# Side-chain swaps in a minibinder against a Runella VCBS repeat-containing protein

The target is a VCBS repeat-containing protein from Runella, possibly a single domain of it. The binding site combines a strand, a helix and nearby loops.

Target sequence: MSTHVTKDQENEWQSVAVPLADAQSWVSNWINANPANDPDFKPSDIRAFVVRRADFVEMLAQPDSEFARLYIGLKPNPDTKLGYEPCLVIASAAVKGTTIKDYDGDDKDDIIDLIGEQTVYDIATGKEVKGDYQVFDVTRPCPPICDPESPLFIAAPDGSSC

Starting 90-residue minibinder: MRESEIPLLPDEGEMILKVNKKGLTIIVRFDGNKVESAKLIRAPSGKNATKEDWNRMLELAKRIYNSKSIKEAAQLAFDAGAERVEVFLP

Folding the sequences together gives this model.
């Protein structure tokens, strides 16, 4: 029995950059989407989210963290027409460590959210301390926090702008 | 080339060692070339890690804590199968 990274997942986790034109195309696909022909469906109402560098660092520094999972949510906001605003809820995540089954066993590694209790054992003191992993809502949505001059600020089909 | 060695350790910081995919992590604080603390952490991802896994990591953490140098501590981690070392500045 051996354990090592398989090549079946090449390019899935190795792509660290995309051409700007591809990124523009993918954002355009979202901005122009209306598969149900719903006149009230406006993808441009959810364009982007702003996250500070420090908040990225904090979520990735939680022990065992290797990934982040971004959940799409609606945060209460009485100042909006529908009483909600879009947000990203961000959890640190890691490969599941429940068995000897590993990456090389042809099963895909489960990536699980690091939500719940952590146990910290200090070698020098012999003390054990309990804590909790944190879940983050540190995003600011566009709209209204937008960069209208960005090459990723794709014009909406109804001609609206930020 | 010999750039594969780890010559860039700062004068102080924290090393985070993930030896396997069992949700057990060792955090090593150092100051100068000396290990100041070692902490063994069970994350939620390691909820089902066995007693044997825990005891193995505990013994590793104790050896790291008693290391005479940060280089020795790092070598112990890599010999035990650490996949990466993350260093955070204070």
């Amino acid at each position: 029995m051996s354990t090592h990274v398989t090549k079946d997942q090449e390019n899935e986790w190795q792509s660290v950059a995309v051409p700007l034109a591809d990124a523009q195309s993918w954002v355009s696909n979202w901005i122009n989407a209306n598969p149900a022909n719903d006149p009230d469906f406006k993808p441009s109402d959810i364009r982007a989210f702003v996250v500070r560098r420090a908040d990225f660092v904090e979520m990735l520094a939680q022990p065992d963290s290797e990934f982040a999972r971004l959940y799409i949510g609606l945060k209460p906001n009485p100042d909006t027409k529908l009483g909600y605003e879009p947000c990203l809820v961000i959890a640190s995540a890691a490969v599941k460590g429940t068995t000897i089954k590993d990456y090389d066993g042809d099963d895909k590694d489960d990536i699980i959210d690091l939500i719940g209790e952590q146990t910290v054992y200090d070698i020098a003191t012999g003390k054990e301390v309990k804590g909790d992993y944190q879940v983050f809502d540190v995003t600011r949505p566009c709209p209204p926090i937008c960069d209208p001059e960005s090459p990723l600020f794709i014009a909406a089909p109804d001609g609206s702008s930020c | 080339m010999r750039e594969s060695e780890i010559p860039l350790l700062p004068d102080e910081g924290e090393m985070i060692l993930k030896v396997n995919k069992k949700g057990l992590t060792i955090i090593v604080r150092f100051d100068g070339n000396k290990v100041e603390s070692a902490k063994l952490i069970r994350a939620p991802s390691g909820k089902n890690a066995t007693k044997e896994d825990w005891n193995r990591m505990l013994e590793l953490a104790k050896r790291i804590y008693n290391s005479k140098s940060i280089k020795e501590a790092a070598q112990l981690a890599f010999d035990a199968g650490a996949e990466r070392v993350e260093v955070f500045l204070p």

All structures and binding effects described here come from computation, and none has been measured.

In the starting model, the binder's third strand pairs with the target, forming backbone hydrogen bonds from A38, L40 and R42 to target I123, Y121 and T119, respectively. Its second helix covers target Y121 and I123, while binder K18 and S45 engage target D64.

Each variant is built on the parent, meaning the best design so far. Residues belong to the binder unless marked as the target's. Swaps arrive together, so each outcome belongs to the whole set.

## Variant 1: K21S, L40N, N48L

Together, K21S, L40N and N48L are predicted to be very harmful. In the parent, K21 forms a salt bridge with target D109, L40 pairs with target Y121, and N48 has no steady contact. The variant has no reliable placement. Serine cannot keep the salt bridge, and asparagine may support the strand less well than leucine.

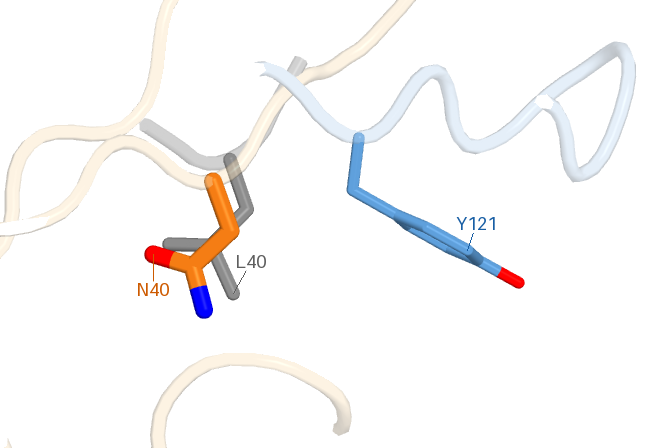
L40N near target Y121, overlaid on the parent's pose, with the old side chain gray, the new one orange and the target blue. In every panel, a dashed line is a polar contact in that particular model; the description keeps to bonds found in a majority of the models.

## Variant 2: K39E, W54Y, Y65L

K39E, W54Y and Y65L are predicted to diminish binding sharply. The parent's K39 lies against target V120 and D122, W54 against target Y121, and Y65 against target I123 and A124. The new arrangement is uncertain, but glutamate might repel target D122, and the smaller helix residues may cover less hydrophobic surface.

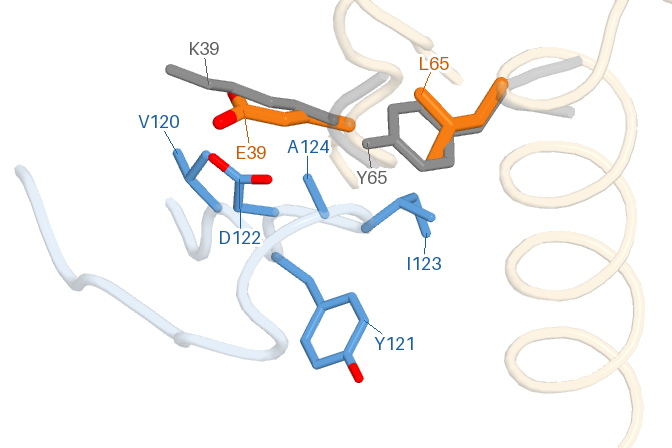
K39E and Y65L on the parent's pose, with target V120 through A124.

## Variant 3: A38F, I41F, A49Y

The combination of A38F, I41F and A49Y is predicted to be very harmful. A38 originally sits against target I123 and I41 against target P63 and V120, while A49 has no regular partner. No dependable complex emerges, perhaps because the added rings crowd the paired strands.

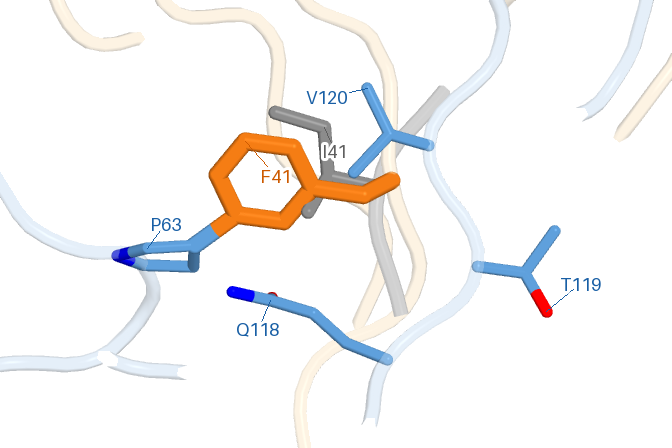
I41F beside target P63, Q118, T119 and V120.

## Variant 4: T25R, P44V, L58M

T25R, P44V and L58M are predicted to diminish binding. Where P44 touches target L114, I115, G116 and Y133, valine keeps only target I115. R25 merely grazes the target, as threonine did, and M58 still meets target Y121. The binder shifts and loses other contacts, including I27 with target P63, so the cost may be spread across the interface.

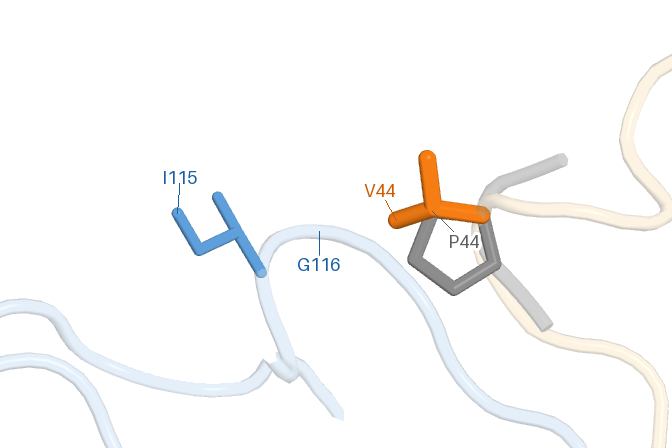
P44V near target I115 and G116, with the parent overlaid on the new pose.

## Variant 5: L40A, A43M, R84M

Introducing L40A, A43M and R84M is predicted to diminish binding greatly. In the parent, L40 pairs with target Y121, A43 rests against target D64 and Y133, and R84 brushes target E66. The variant cannot be placed with confidence. Alanine retains the backbone groups needed for pairing, but losing leucine's bulk could loosen the strand's support.

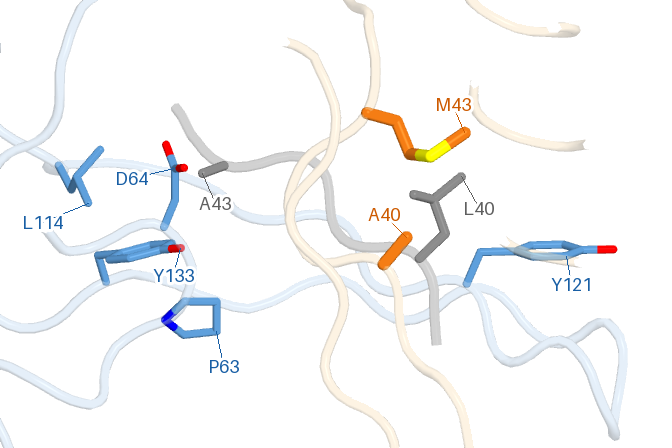
A43M and L40A on the parent's pose, with target P63, D64, L114, Y121 and Y133.

## Variant 6: K18Q, S45A, A61E

K18Q, S45A and A61E are predicted to be highly harmful. The swaps remove the K18 charge and S45 hydroxyl that face target D64, and put an acid where binder A61 meets target I123. Either change could be costly, though there is no trustworthy pose to check.

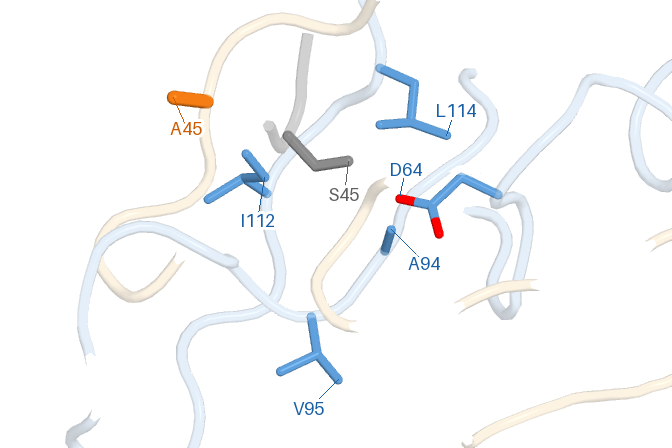
S45A on the parent's pose, near target D64, V95, I112 and L114.

## Variant 7: L58F, A61S, F88Y

Swapping in L58F, A61S and F88Y is predicted to diminish binding severely. The original side chains touch target Y121, I123 and A61, respectively. Their replacements alter shape or add hydroxyls at largely nonpolar contacts, which may fit poorly, but the new geometry is unresolved.

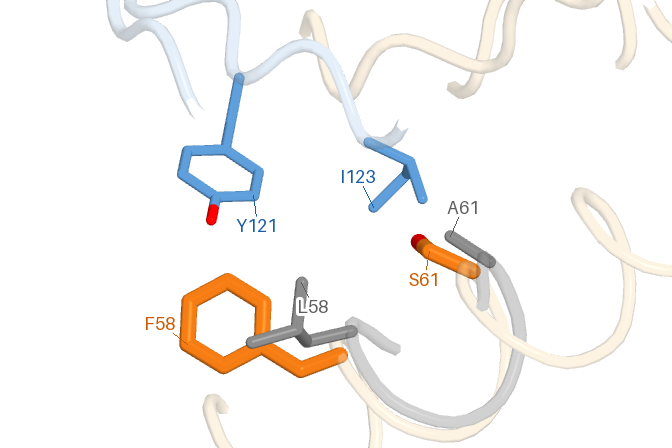
L58F and A61S on the parent's pose, beside target Y121 and I123.

## Variant 8: K18E, S45R, A61V

K18E, S45R and A61V are predicted to be very harmful, and no clear docking arrangement results. Glutamate reverses the charge that pairs with target D64, and arginine replaces a compact hydrogen-bond partner of the same residue. Valine adds bulk against target I123. Repulsion and crowding are both plausible.

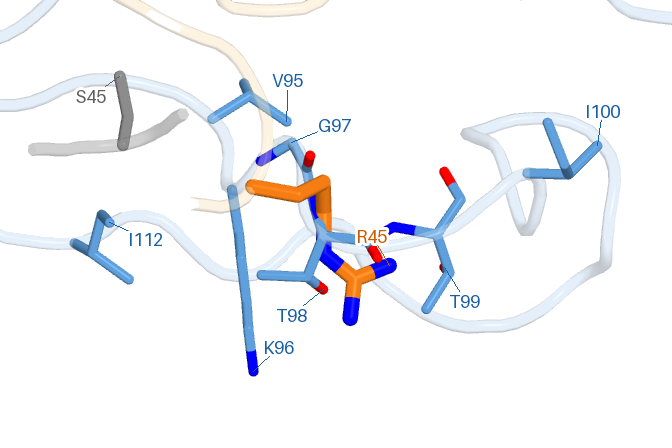
S45R on the parent's pose, with target V95 through I100 and I112.

## Variant 9: I16Y, A38F, L40W

The aromatic swaps I16Y, A38F and L40W are predicted to diminish binding sharply. In the parent, I16 only skims target A61, while A38 and L40 pair with the target backbone. As in the earlier variant containing A38F, the pose is uncertain, suggesting without proving that this strand has little room for rings.

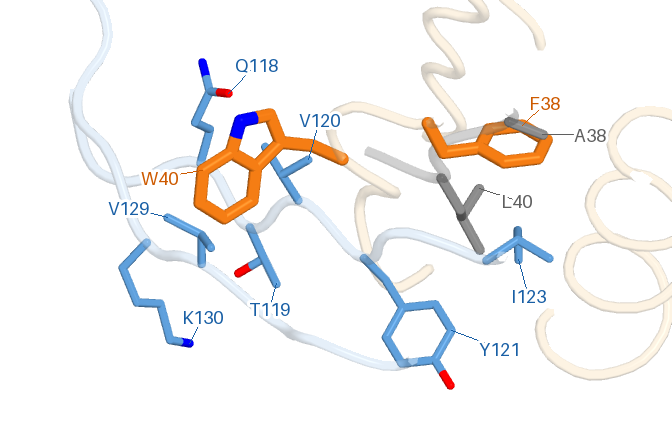
L40W and A38F on the parent's pose, near target Q118 through Y121 and I123.

## Variant 10: K18R, K39T, R42N

K18R, K39T and R42N are predicted to be strongly harmful. The parent uses these positions to reach target D64, V120, D122 and T119. Arginine preserves the charge at position 18, and position 42 bonds through its backbone, so the old contacts offer no clear explanation. The new model is too uncertain to add one.

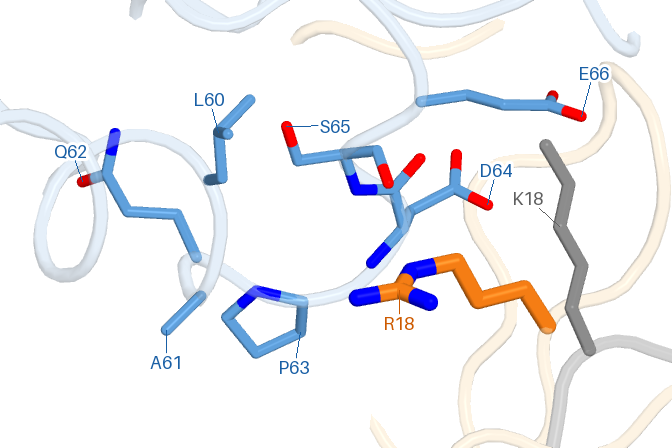
K18R on the parent's pose, with target L60 through E66.

## Variant 11: I16A, I41F, F88K

Combining I16A, I41F and F88K is predicted to be harmful. Hydrophobic bulk near target A61 is trimmed at position 16 and replaced by a charged side chain at 88, while position 41 grows beside target P63 and V120. Poorer packing is a reasonable guess, although the binder's placement is unreliable. The starting design remains the parent.

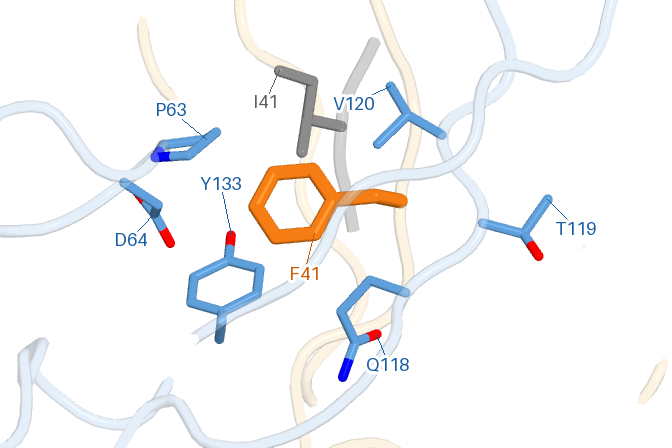
I41F among target P63, D64, Q118 through V120 and Y133.

## Variant 12: K21R, K22R, P44S

K21R, K22R and P44S are predicted to boost binding greatly. Yet none of the new residues touches the target steadily. Position 21 gives up target V95, G97 and D109, position 22 loses its glancing contacts, and position 44 leaves target L114 through G116 and Y133.

The binder shifts, and K18 now lies against target A61 and hydrogen-bonds to the backbone of target L60 and Q62. The gain may come from this reseating, since carbonyls at a helix end suit a lysine. All three swaps carry forward into the new parent.

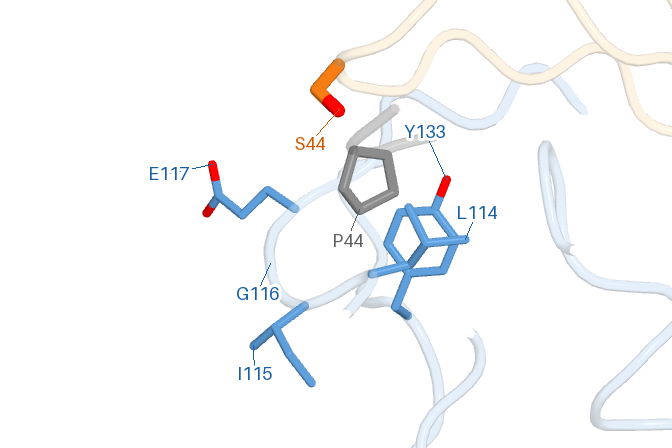
P44S with target L114 through E117 and Y133.

## Variant 13: I27W, W54V, K62V

I27W, W54V and K62V are predicted to be very harmful. The parent's residues contact target P63, Y121 and I123, respectively, whereas the variant finds no convincing pose. Tryptophan may crowd the target proline, and the valines offer less reach and generally suit helices less well.

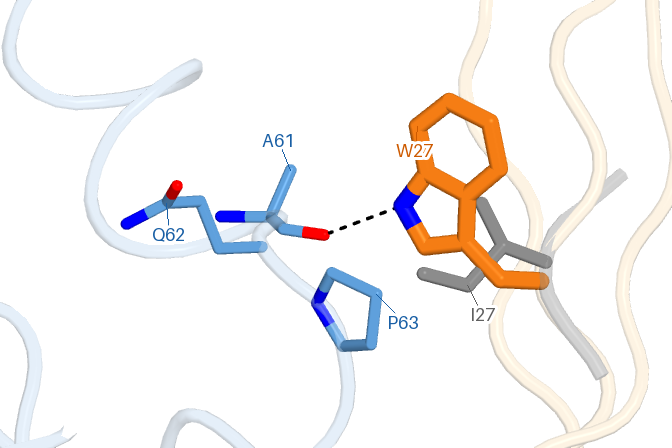
I27W beside target A61, Q62 and P63.

## Variant 14: A43M, S45K, K62F

A43M, S45K and K62F are predicted to diminish binding markedly. M43 keeps target Y133 and adds target L114, F62 still meets target I123, and new hydrogen bonds appear elsewhere. K45 trades serine's bond to target D64 for one to the backbone of target I115. That trade may matter, but the contacts do not readily explain so large a setback.

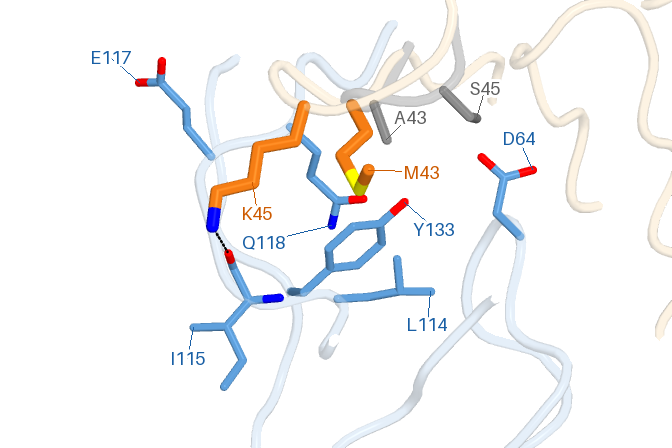
A43M and S45K near target D64, L114, I115, E117 and Y133.

## Variant 15: I27A, F88Y, P90D

Together, I27A, F88Y and P90D are predicted to be highly harmful. A27 no longer reaches target P63, and D90 only grazes target V57, where proline rested. Y88 gains a hydrogen bond to the backbone of target L60 but leaves target V57. Elsewhere, K39 loses target D122 and K62 loses target I123. Reduced nonpolar packing is a likely contributor.

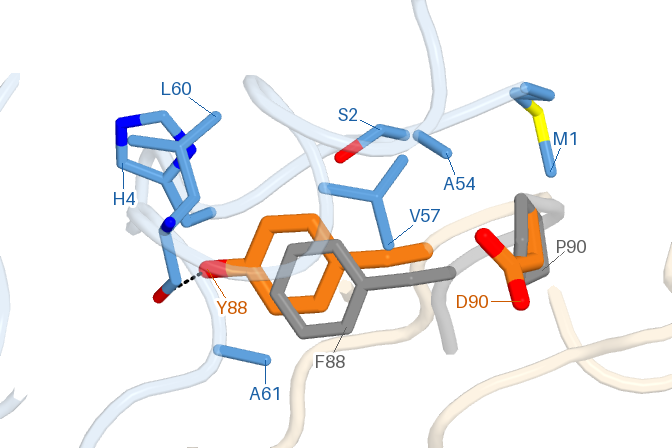
F88Y and P90D with target S2, A54, V57, L60 and A61.

## Variant 16: N20T, S44P, P90F

N20T, S44P and P90F are predicted to be helpful. F90 extends proline's contact with target V57 to target A54 and E58, plausibly because a broad ring covers the helix face better. The restored P44 meets target Y133, while T20 drops a faint contact with target D64. A43 gains target P63, although R42 loses its backbone bond to target T119. This variant becomes the parent.

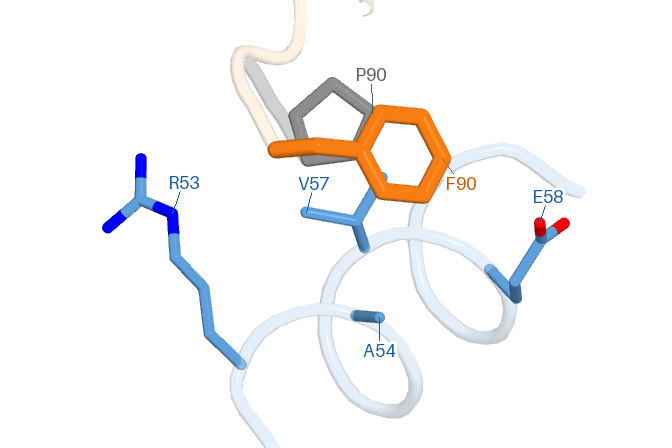
P90F beside target R53, A54, V57 and E58.

## Variant 17: K18Y, T25M, P44Y

K18Y, T25M and P44Y are predicted to diminish binding sharply. Y18 bonds to the backbone of target D64 but abandons lysine's bonds to target L60, A61 and Q62. M25 keeps target P63 and adds target D64, while Y44 moves from target Y133 to target D64, K96 and I112. I41 also loses target Q118. The added packing may not repay the loss of lysine at the helix end.

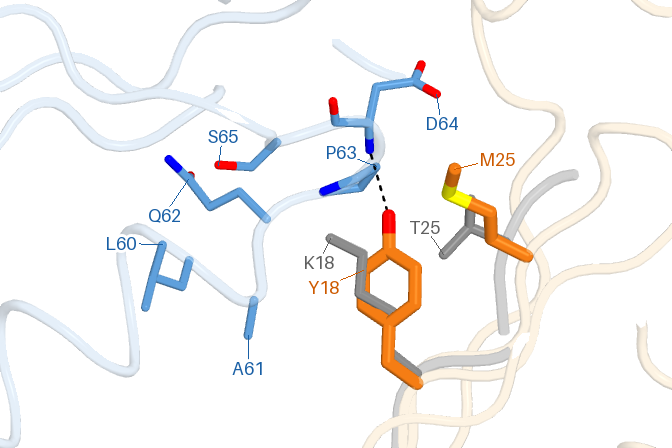
K18Y and T25M with target L60 through S65.

## The resulting design and what the target wants

Variant 16 is the best design overall and is predicted to bind far better than the start. It carries N20T, K21R, K22R and P90F, with position 44 back to proline.

Final sequence: MRESEIPLLPDEGEMILKVTRRGLTIIVRFDGNKVESAKLIRAPSGKNATKEDWNRMLELAKRIYNSKSIKEAAQLAFDAGAERVEVFLF

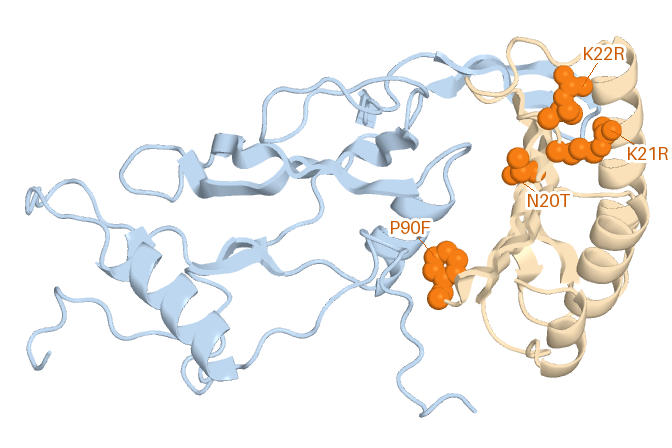
The final complex, with the target pale blue, the binder pale orange and side chains that differ from the start as orange spheres.

The final interface is modelled with confidence. The predictions favor a binder strand that pairs with target Y121 and I123, with a small A38 and aliphatic L40 and I41. Beside it, they favor hydrophobic cover: W54 and L58 over target Y121, and a small A61 and aromatic Y65 over target I123.

Around the target helix and its following loop, they favor aromatic F88 and F90 against target V57, I27 against target P63, lysine at 18 for the target backbone, and serine at 45 for target D64. R29 and R84 add salt bridges to target E58 and E66.

The predictions disfavor sets of swaps that put rings on the pairing strand, shrink or add polarity to the hydrophobic contacts, or replace K18 or S45, though no swap is tested alone. Extra contacts with the outlying target loops are not favored for their own sake, since the largest predicted gain comes while giving some of them up.